# Editing a minibinder against a bacterial thiol peroxidase

The covered surface of this bacterial thiol peroxidase consists mostly of loops and a short stretch of helix, with exposed hydrophobic side chains beside charged ones. An 84-residue minibinder meets it with its second and third helices. All structures and binding effects here are computed, not measured.

Target sequence: MTTVNFKGQPVKTIGKLPEVGSKAPDFTLVAQDLSEINLGSFGSKKKIINIVPSLDTGVCATSAKKFQEAVRREPDAVLISVSMDLPFAQSRFCKSESVDQKQVLSCFRSTFPKDYGVQLIEGPLKGLCSRAVVVLDHDNKVIYVQQVPEITQEPDYDSVMKSITK

Starting binder: MSKEERERVLKELRRLYEEIIKAAKKGDRGTQNIAEQQFYLVMRDNGFEELAMDYVLRLMKTENLEEYIEEIKKALDAVVKKAQ

Predicted complex (target, then binder):
């Protein structure tokens, strides 16, 4: 279990982020057309997994857009924004915010929230993901993690981007 | 599932149903999306996984607010019926 804050109030997650140096847990996520996308689908690119509670909240929208812009300059990396939002809600978000639909996947029927230790088990966002970033190298080894201590705050984008340029 | 657990689940689903509808009518997509996810999760985690998936699939096919509201009401009613 990990304790994070939501608007300054402590809430617990179901587990911990994967450890740096470990092999990332596999996953199966859902695209907006309900097709299933697993970790292997991204091949040998480095992966920035941007984990958010719900995309249509201000900070989540900002993080998806800022990471999309930052990753555009990194041809050897791919951005994967993950939330419990249902696929059609993600479609509404991508259309209204001009976010590439390919970079946004749902974990609504996946073990991803448990396997990555991000599922909130209490509080008003119970069941949703905490805010976190997990970065994988080309072999899907975890090279960087960030558990954002206050869910309503943005991640440290610079630290994430530095991790993929080493 | 005990009678008490069943009543708690139904009370929570009714609360979420009302929250989804209120948020959708106001255009509050953040609240709408969160309550939609939690409605799915309450069903999935309390023995109504098939109904939860049916809810998701039906909602994807709605074309307007009226259809959207009706499909969520049908999902709620289906759980009420199965829990009897």
């Amino acid at each position: 279990m990990t304790t994070v804050n939501f608007k300054g109030q402590p809430v617990k997650t179901i587990g911990k982020l994967p450890e740096v140096g470990s092999k990332a847990p596999d996953f199966t996520l859902v695209a907006q057309d309900l097709s299933e996308i697993n970790l292997g689908s991204f091949g040998s690119k480095k992966k920035i997994i941007n984990i958010v509670p719900s995309l249509d909240t201000g900070v989540c929208a900002t993080s998806a857009k800022k990471f999309q812009e930052a990753v555009r300059r990194e041809p050897d990396a791919v951005l994967i924004s993950v939330s419990m939002d249902l696929p059609f809600a993600q479609s509404r978000f991508c259309k209204s915010e001009s976010v590439d639909q390919k970079q946004v996947l749902s974990c609504f029927r996946s073990t991803f929230p448990k396997d990555y230790g991000v599922q909130l088990i209490e509080g008003p966002l119970k069941g949703l993901c905490s805010r976190a970033v997990v970065v994988l190298d080309h072999d899907n080894k975890v090279i960087y993690v960030q558990q954002v201590p206050e869910i309503t705050q943005e991640p440290d984008y610079d630290s994430v981007m530095k991790s993929i340029t080493k | 599932m005990s009678k008490e657990e069943r009543e708690r689940v139904l009370k929570e689903l009714r609360r979420l149903y009302e929250e989804i509808i209120k948020a959708a009518k106001k255009g509050d997509r953040g609240t709408q999306n969160i309550a939609e996810q939690q409605f799915y999760l309450v069903m999935r985690d309390n023995g109504f996984e098939e109904l939860a998936m049916d809810y998701v699939l039906r909602l994807m096919k709605t074309e307007n607010l009226e259809e959207y509201i009706e499909e969520i009401k049908k999902a709620l009613d289906a759980v009420v019926k199965k829990a009897q």

Edits are always in the binder. Each mutant is compared with its parent, the best design so far.

## Leu76 to Phe

Problem: Leu76, in helix 4, has no lasting target contact. True or false: changing it to Phe costs predicted binding.

Solution: False; predicted binding improves, and this mutant becomes the parent. Phe76 also stays off the target. Binder Gln37 gains a hydrogen bond to target Ser54, which binder Ile34 stops touching. Any benefit is presumably indirect, perhaps through helix packing.

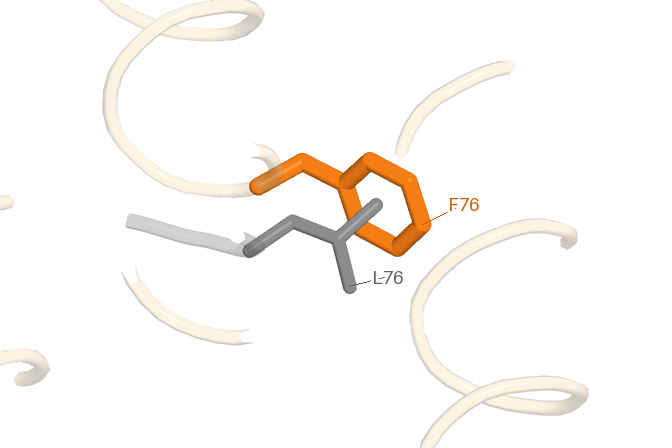
Leu76 to Phe, with no target residue in range; close-ups show old side chains gray, new ones orange and target residues blue. The close-ups each come from a single predicted structure, whose polar contacts are dashed; some don't hold up in repeat predictions, and the text doesn't count them.

## Gln32 to Ala, Glu36 to Arg, Leu57 to Asn

Problem: In helix 2, Gln32 grazes target Arg92, while Glu36 forms a salt bridge with it and rests against target Phe88. Leu57, in helix 3, brushes target Leu34. Is this mutant a predicted improvement or regression?

Solution: A regression. Ala32 and Arg36 hold no contacts, Asn57 still brushes Leu34, and binder Arg29 and Asn33 lose hydrogen bonds to Arg92. Charge repulsion is plausible, though no edit is isolated.

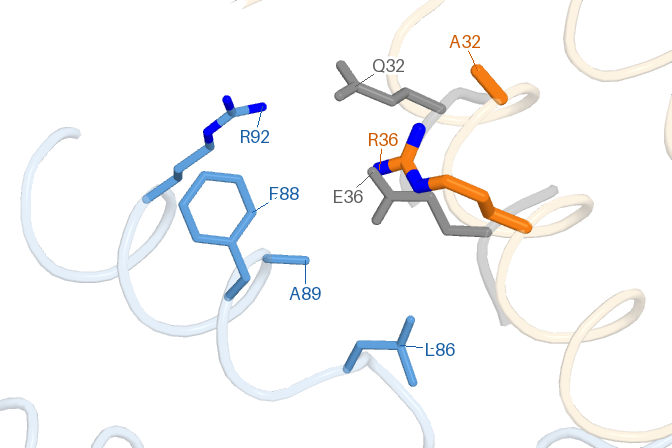
Glu36 to Arg and Gln32 to Ala, near target Phe88 and Arg92.

## Tyr40 to Val

Problem: Tyr40, in helix 2, lies against target Leu86 and Phe108. Is the Val mutant predicted to bind worse than the parent?

Solution: Yes, worse. Val40 keeps Leu86 but loses Phe108, and binder Glu36 loses its salt bridge. Valine seems too short to span this hydrophobic patch.

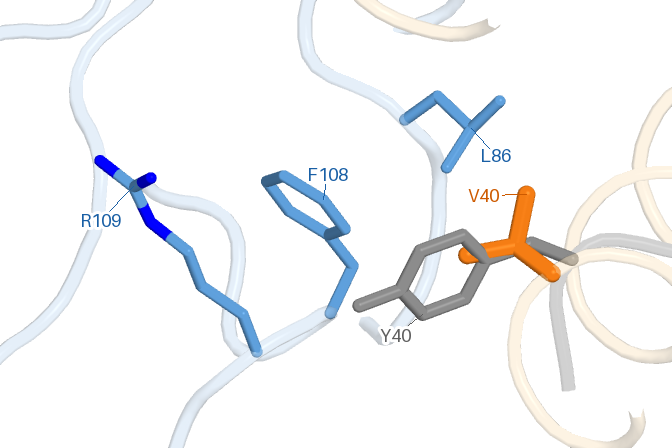
Tyr40 to Val, near target Leu86, Phe108 and Arg109.

## Phe39 to Tyr, Glu49 to Ala, Lys61 to Pro

Problem: Phe39 (helix 2), Glu49 (helix 3) and Lys61 (a loop) make no persistent target contacts. Imagine all three edits together: how does predicted affinity compare?

Solution: It is higher, and this mutant becomes the parent. The new residues also stay off the target, while binder Gln37 gains a hydrogen bond to target Pro53's backbone. Proline might stiffen the loop, but the credit cannot be divided.

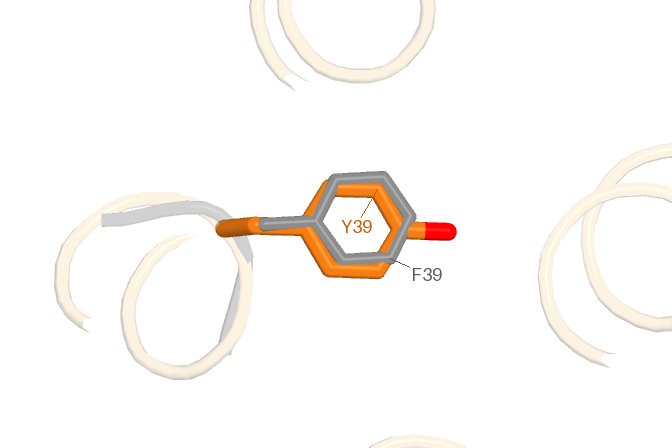
Phe39 to Tyr, with no target residue close enough to draw.

## Gln32 to Arg, Glu36 to Lys, Gln37 to Met

Problem: Gln32 skims target Arg92, and Glu36 contacts target Arg92 and Phe88. Gln37, also in helix 2, hydrogen-bonds to target Pro53, Ser54 and Asp85 and nestles against Met84, Asp85 and Leu128. Is the predicted effect positive, negative or null?

Solution: Strongly negative. Arg32 and Lys36 engage nothing, and Met37 keeps the packing without the hydrogen bonds. Added positive charge near Arg92 is one suspect.

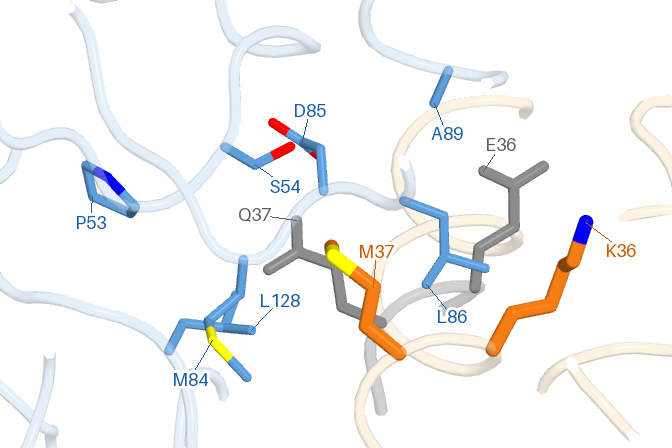
Gln37 to Met and Glu36 to Lys, near target Ser54, Met84 and Asp85.

## Asn33 to Glu, Gln38 to Met, Leu41 to Met

Problem: Along helix 2, Asn33 hydrogen-bonds to target Asp56 and Arg92. Gln38 bonds to the backbone of target Pro124 and Lys126 and touches Leu128. Leu41 covers target Met84 and Gly127. Which way does predicted binding move?

Solution: Sharply downward, with no reliable binding position found. Glu33 might repel Asp56, and Met38 cannot replace the amide's hydrogen bonds, but the cause is unresolved.

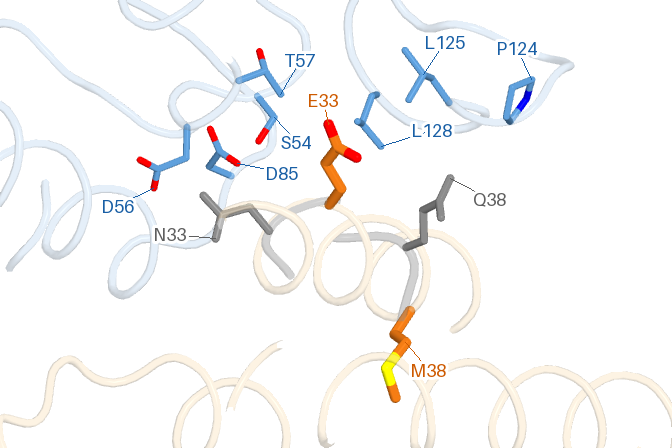
Gln38 to Met and Asn33 to Glu, overlaid on the parent's pose near target Asp56 and Pro124.

## Val56 to Pro

Problem: Val56, in helix 3, sits against target Leu86, Phe88 and Phe108. True or false: Pro here costs predicted binding.

Solution: True, by a large margin. Pro56 loses Leu86, and binder Met53 leaves target Phe108. Proline lacks the backbone NH that a helix needs, so it probably distorts this one.

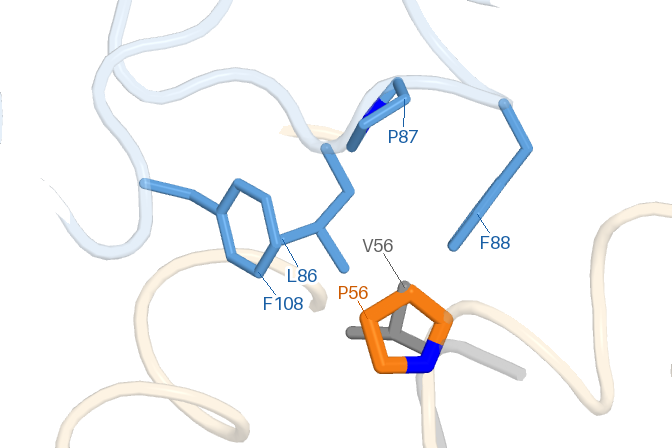
Val56 to Pro, near target Leu86, Phe88 and Phe108.

## Glu19 to Gln

Problem: Glu19, in helix 1, has no regular target partner. Is Gln a predicted improvement or regression?

Solution: Neither; it performs on par, and the parent stays. Gln19 has no partner either, so this charge appears unimportant.

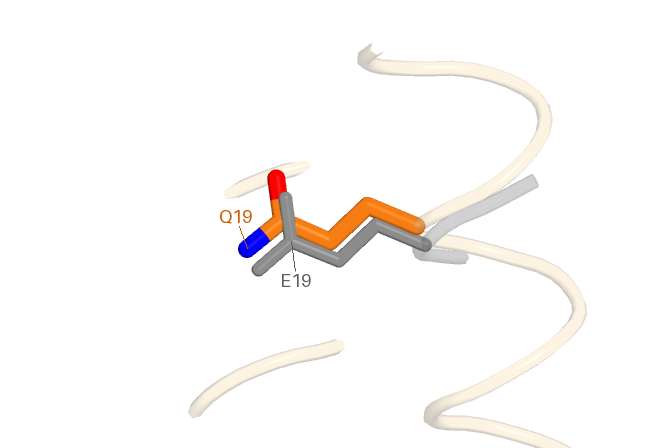
Glu19 to Gln, with no target residue in range.

## Phe48 to Tyr

Problem: Phe48, in a loop, makes no sustained target contact. Is the Tyr mutant predicted to bind worse?

Solution: No, they are comparable, and the parent stays. The added hydroxyl finds nothing on the target, which likely explains the tie.

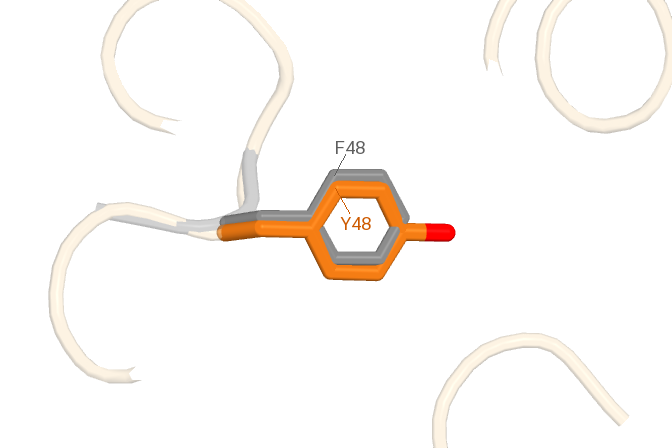
Phe48 to Tyr, with no target residue nearby to draw.

## Gly30 to His

Problem: Gly30, in helix 2, lightly touches target Asp56 and Thr57. Imagine His here: how does predicted affinity compare?

Solution: It is lower. His30 presses against Thr57, but binder Gln37 loses its bonds to the backbone of target Pro53 and Asp85. The ring may prop the helix away.

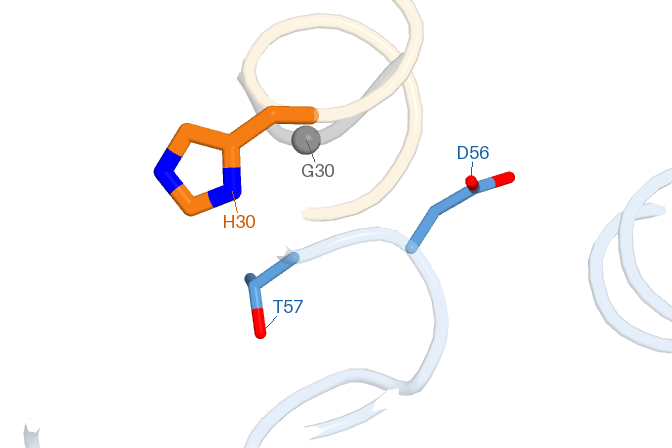
Gly30 to His, beside target Asp56 and Thr57.

## Gly30 to Met

Problem: Gly30 lies just within reach of target Asp56 and Thr57. Is the predicted effect of Met positive, negative or null?

Solution: Negative. Met30 also meets Thr57, and the same backbone bonds vanish. A flexible chain fares like a ring, suggesting that bulk is the trouble.

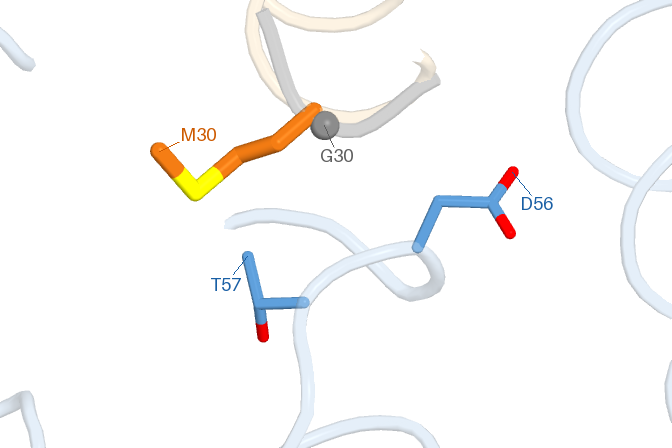
Gly30 to Met, beside target Asp56 and Thr57.

## Asn33 to His, Glu36 to Asp, Arg44 to Lys

Problem: Asn33 bonds to target Asp56 and Arg92, and Glu36 contacts target Arg92 and Phe88. Arg44, in helix 2, hydrogen-bonds to target Phe108's backbone. Which way does predicted binding move?

Solution: Far downward. His33 touches target Asp56, Phe88 and Ala89 without hydrogen bonding, Asp36 keeps Phe88 but loses the salt bridge, and Lys44 only grazes Phe108. These similar residues seem to lack the necessary reach or geometry, though their effects are inseparable.

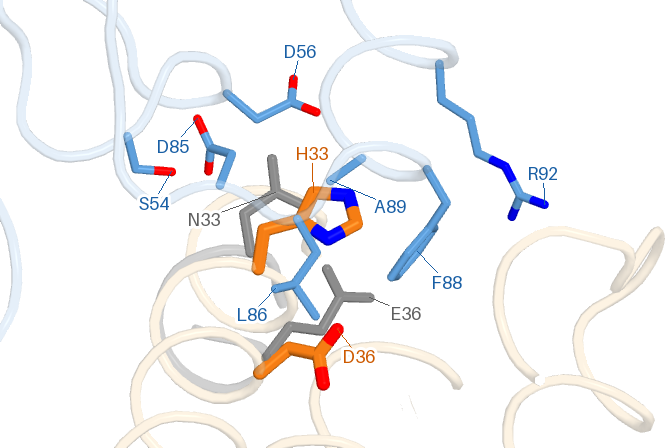
Asn33 to His and Glu36 to Asp, near target Asp56, Phe88 and Arg92.

## Glu36 to Met

Problem: Glu36 pairs with target Arg92 and leans on Phe88. True or false: Met here costs predicted binding.

Solution: True, and the loss is large. Met36 holds neither partner, and binder Arg29 loses its bond to target Ser96. Together with the Arg, Lys and Asp mutants, this suggests the site needs both negative charge and glutamate's length.

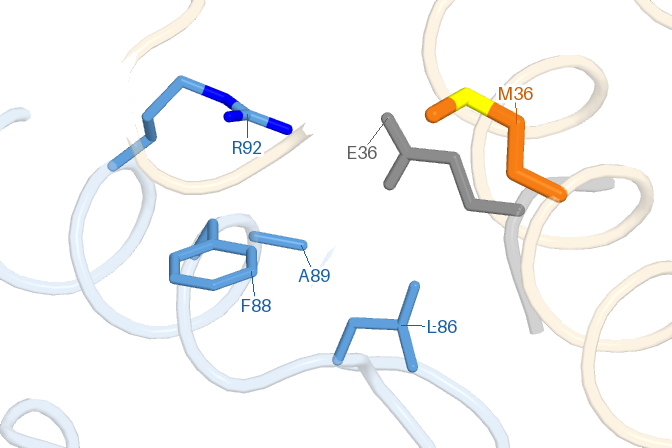
Glu36 to Met, near target Phe88 and Arg92.

## Asn33 to Trp

Problem: Asn33 links target Asp56 and Arg92 through hydrogen bonds. Is Trp a predicted improvement or regression?

Solution: A large regression. Trp33 spreads over target Leu55, Asp56, Ala89 and Phe93, but the hydrogen bonds disappear. Broader contact apparently cannot replace a small amide that both donates and accepts.

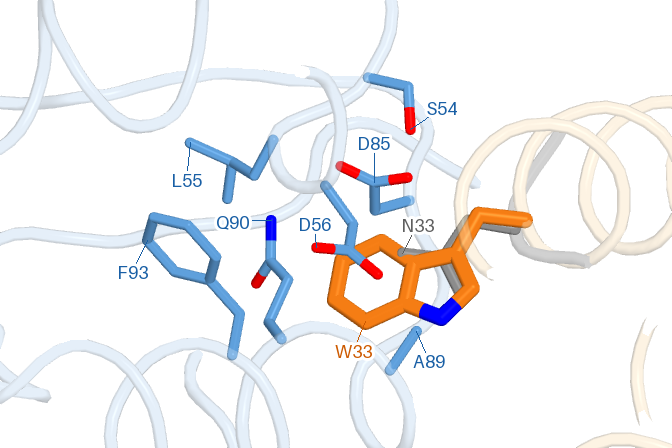
Asn33 to Trp, near target Leu55, Asp56, Ala89 and Phe93.

## Gln38 to Trp

Problem: Gln38 bonds to the backbone of target Pro124 and Lys126 and touches Leu128. Is the Trp mutant predicted to bind worse?

Solution: Yes, far worse, and its placement on the target is uncertain. The bulky ring probably cannot reproduce the amide's grip on this loop.

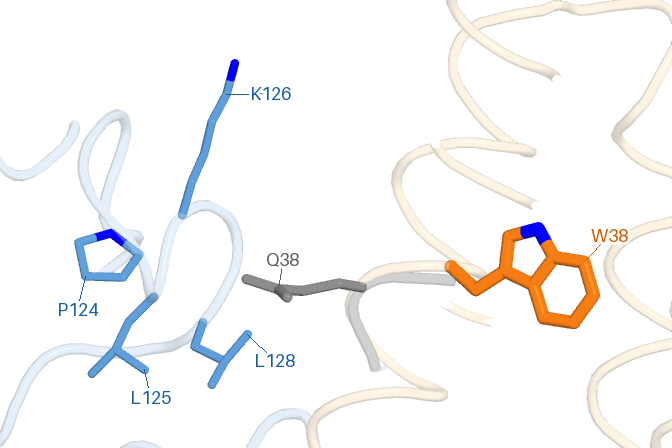
Gln38 to Trp, overlaid on the parent's pose near target Pro124, Lys126 and Leu128.

## Gln37 to Ala

Problem: Gln37 hydrogen-bonds to target Pro53, Ser54 and Asp85 and fits against Met84, Asp85 and Leu128. Imagine Ala here: how does predicted affinity compare?

Solution: It is higher, and this mutant becomes the parent. Ala37 touches only Met84, while binder Asn33 gains target Ala89 and binder Ile34 regains target Ser54. Alanine favors helices and may allow closer seating, while burying glutamine may cost more than its bonds repay. Those lost bonds therefore need not explain the earlier declines.

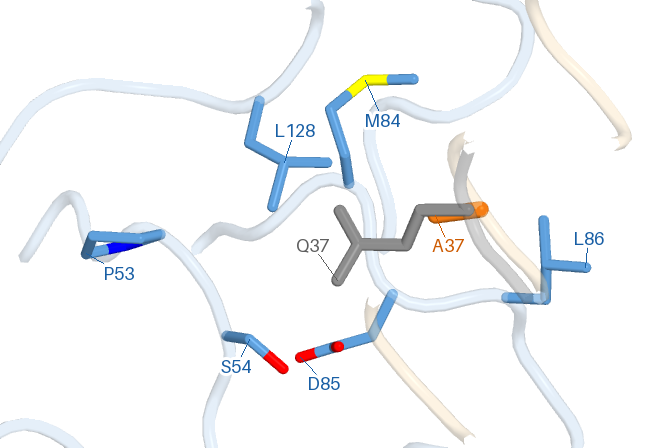
Gln37 to Ala, near target Ser54, Met84, Asp85 and Leu128.

## Gln38 to Leu, Arg44 to His, Leu59 to Tyr

Problem: Gln38 bonds to the backbone of target Pro124 and Lys126, and Arg44 to that of target Phe108. Leu59, in helix 3, rests against target Phe88. Is the predicted effect positive, negative or null?

Solution: Strongly negative, with no dependable model of the complex. This matches the other mutants lacking Gln38, although the accompanying edits may contribute.

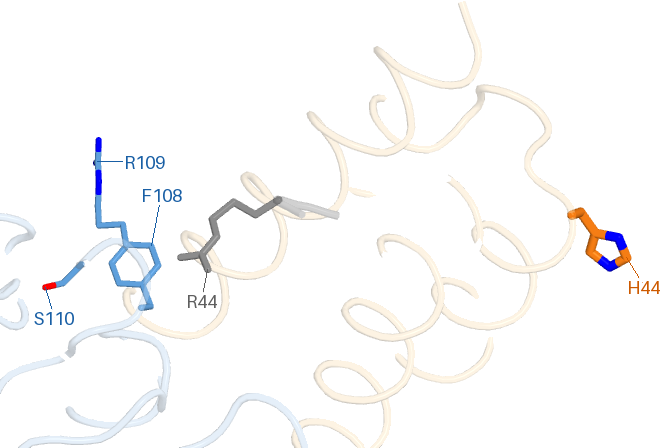
Arg44 to His, overlaid on the parent's pose near target Phe108, Arg109 and Ser110.

## The best design

The best design carries Leu76 to Phe, Phe39 to Tyr, Glu49 to Ala, Lys61 to Pro and Gln37 to Ala. It is predicted to bind far better than the start, with a confidently modelled interface.

Final binder: MSKEERERVLKELRRLYEEIIKAAKKGDRGTQNIAEAQYYLVMRDNGFAELAMDYVLRLMPTENLEEYIEEIKKAFDAVVKKAQ

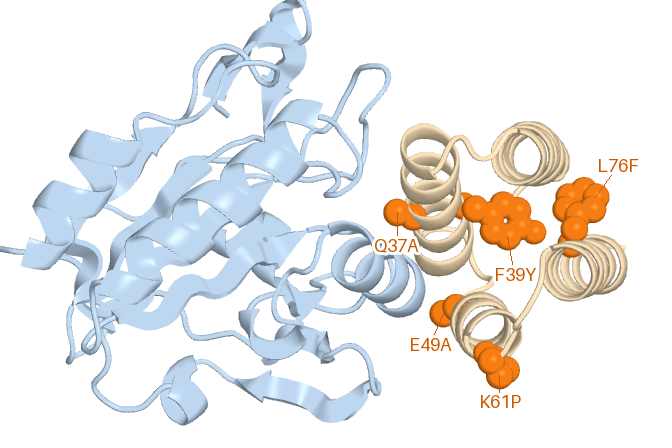
The final complex, with target pale blue, binder pale orange and changed side chains as orange spheres.

## What this target wants

The predictions favor precisely fitted polar groups on binder helix 2: Asn33 between target Asp56 and Arg92, Glu36 reaching target Arg92, and Gln38 holding the backbone of target Pro124 and Lys126. Binder Arg29 and Arg44 add polar contacts, though neither is tested alone.

They also favor hydrophobic cover for target Leu86, Phe88 and Phe108, supplied by a large ring at binder position 40, an intact helix at Val56, and neighboring Met53, Tyr55 and Leu59. Binder Ile34 and Leu41 cover target Leu125, Leu128 and Met84. Small residues suit binder positions 30 and 37, and edits away from the interface can help.

They disfavor bulk at binder position 30, proline at 56, and hydrophobic replacements at 33, 36 or 38. More contacts do not by themselves mean stronger predicted binding.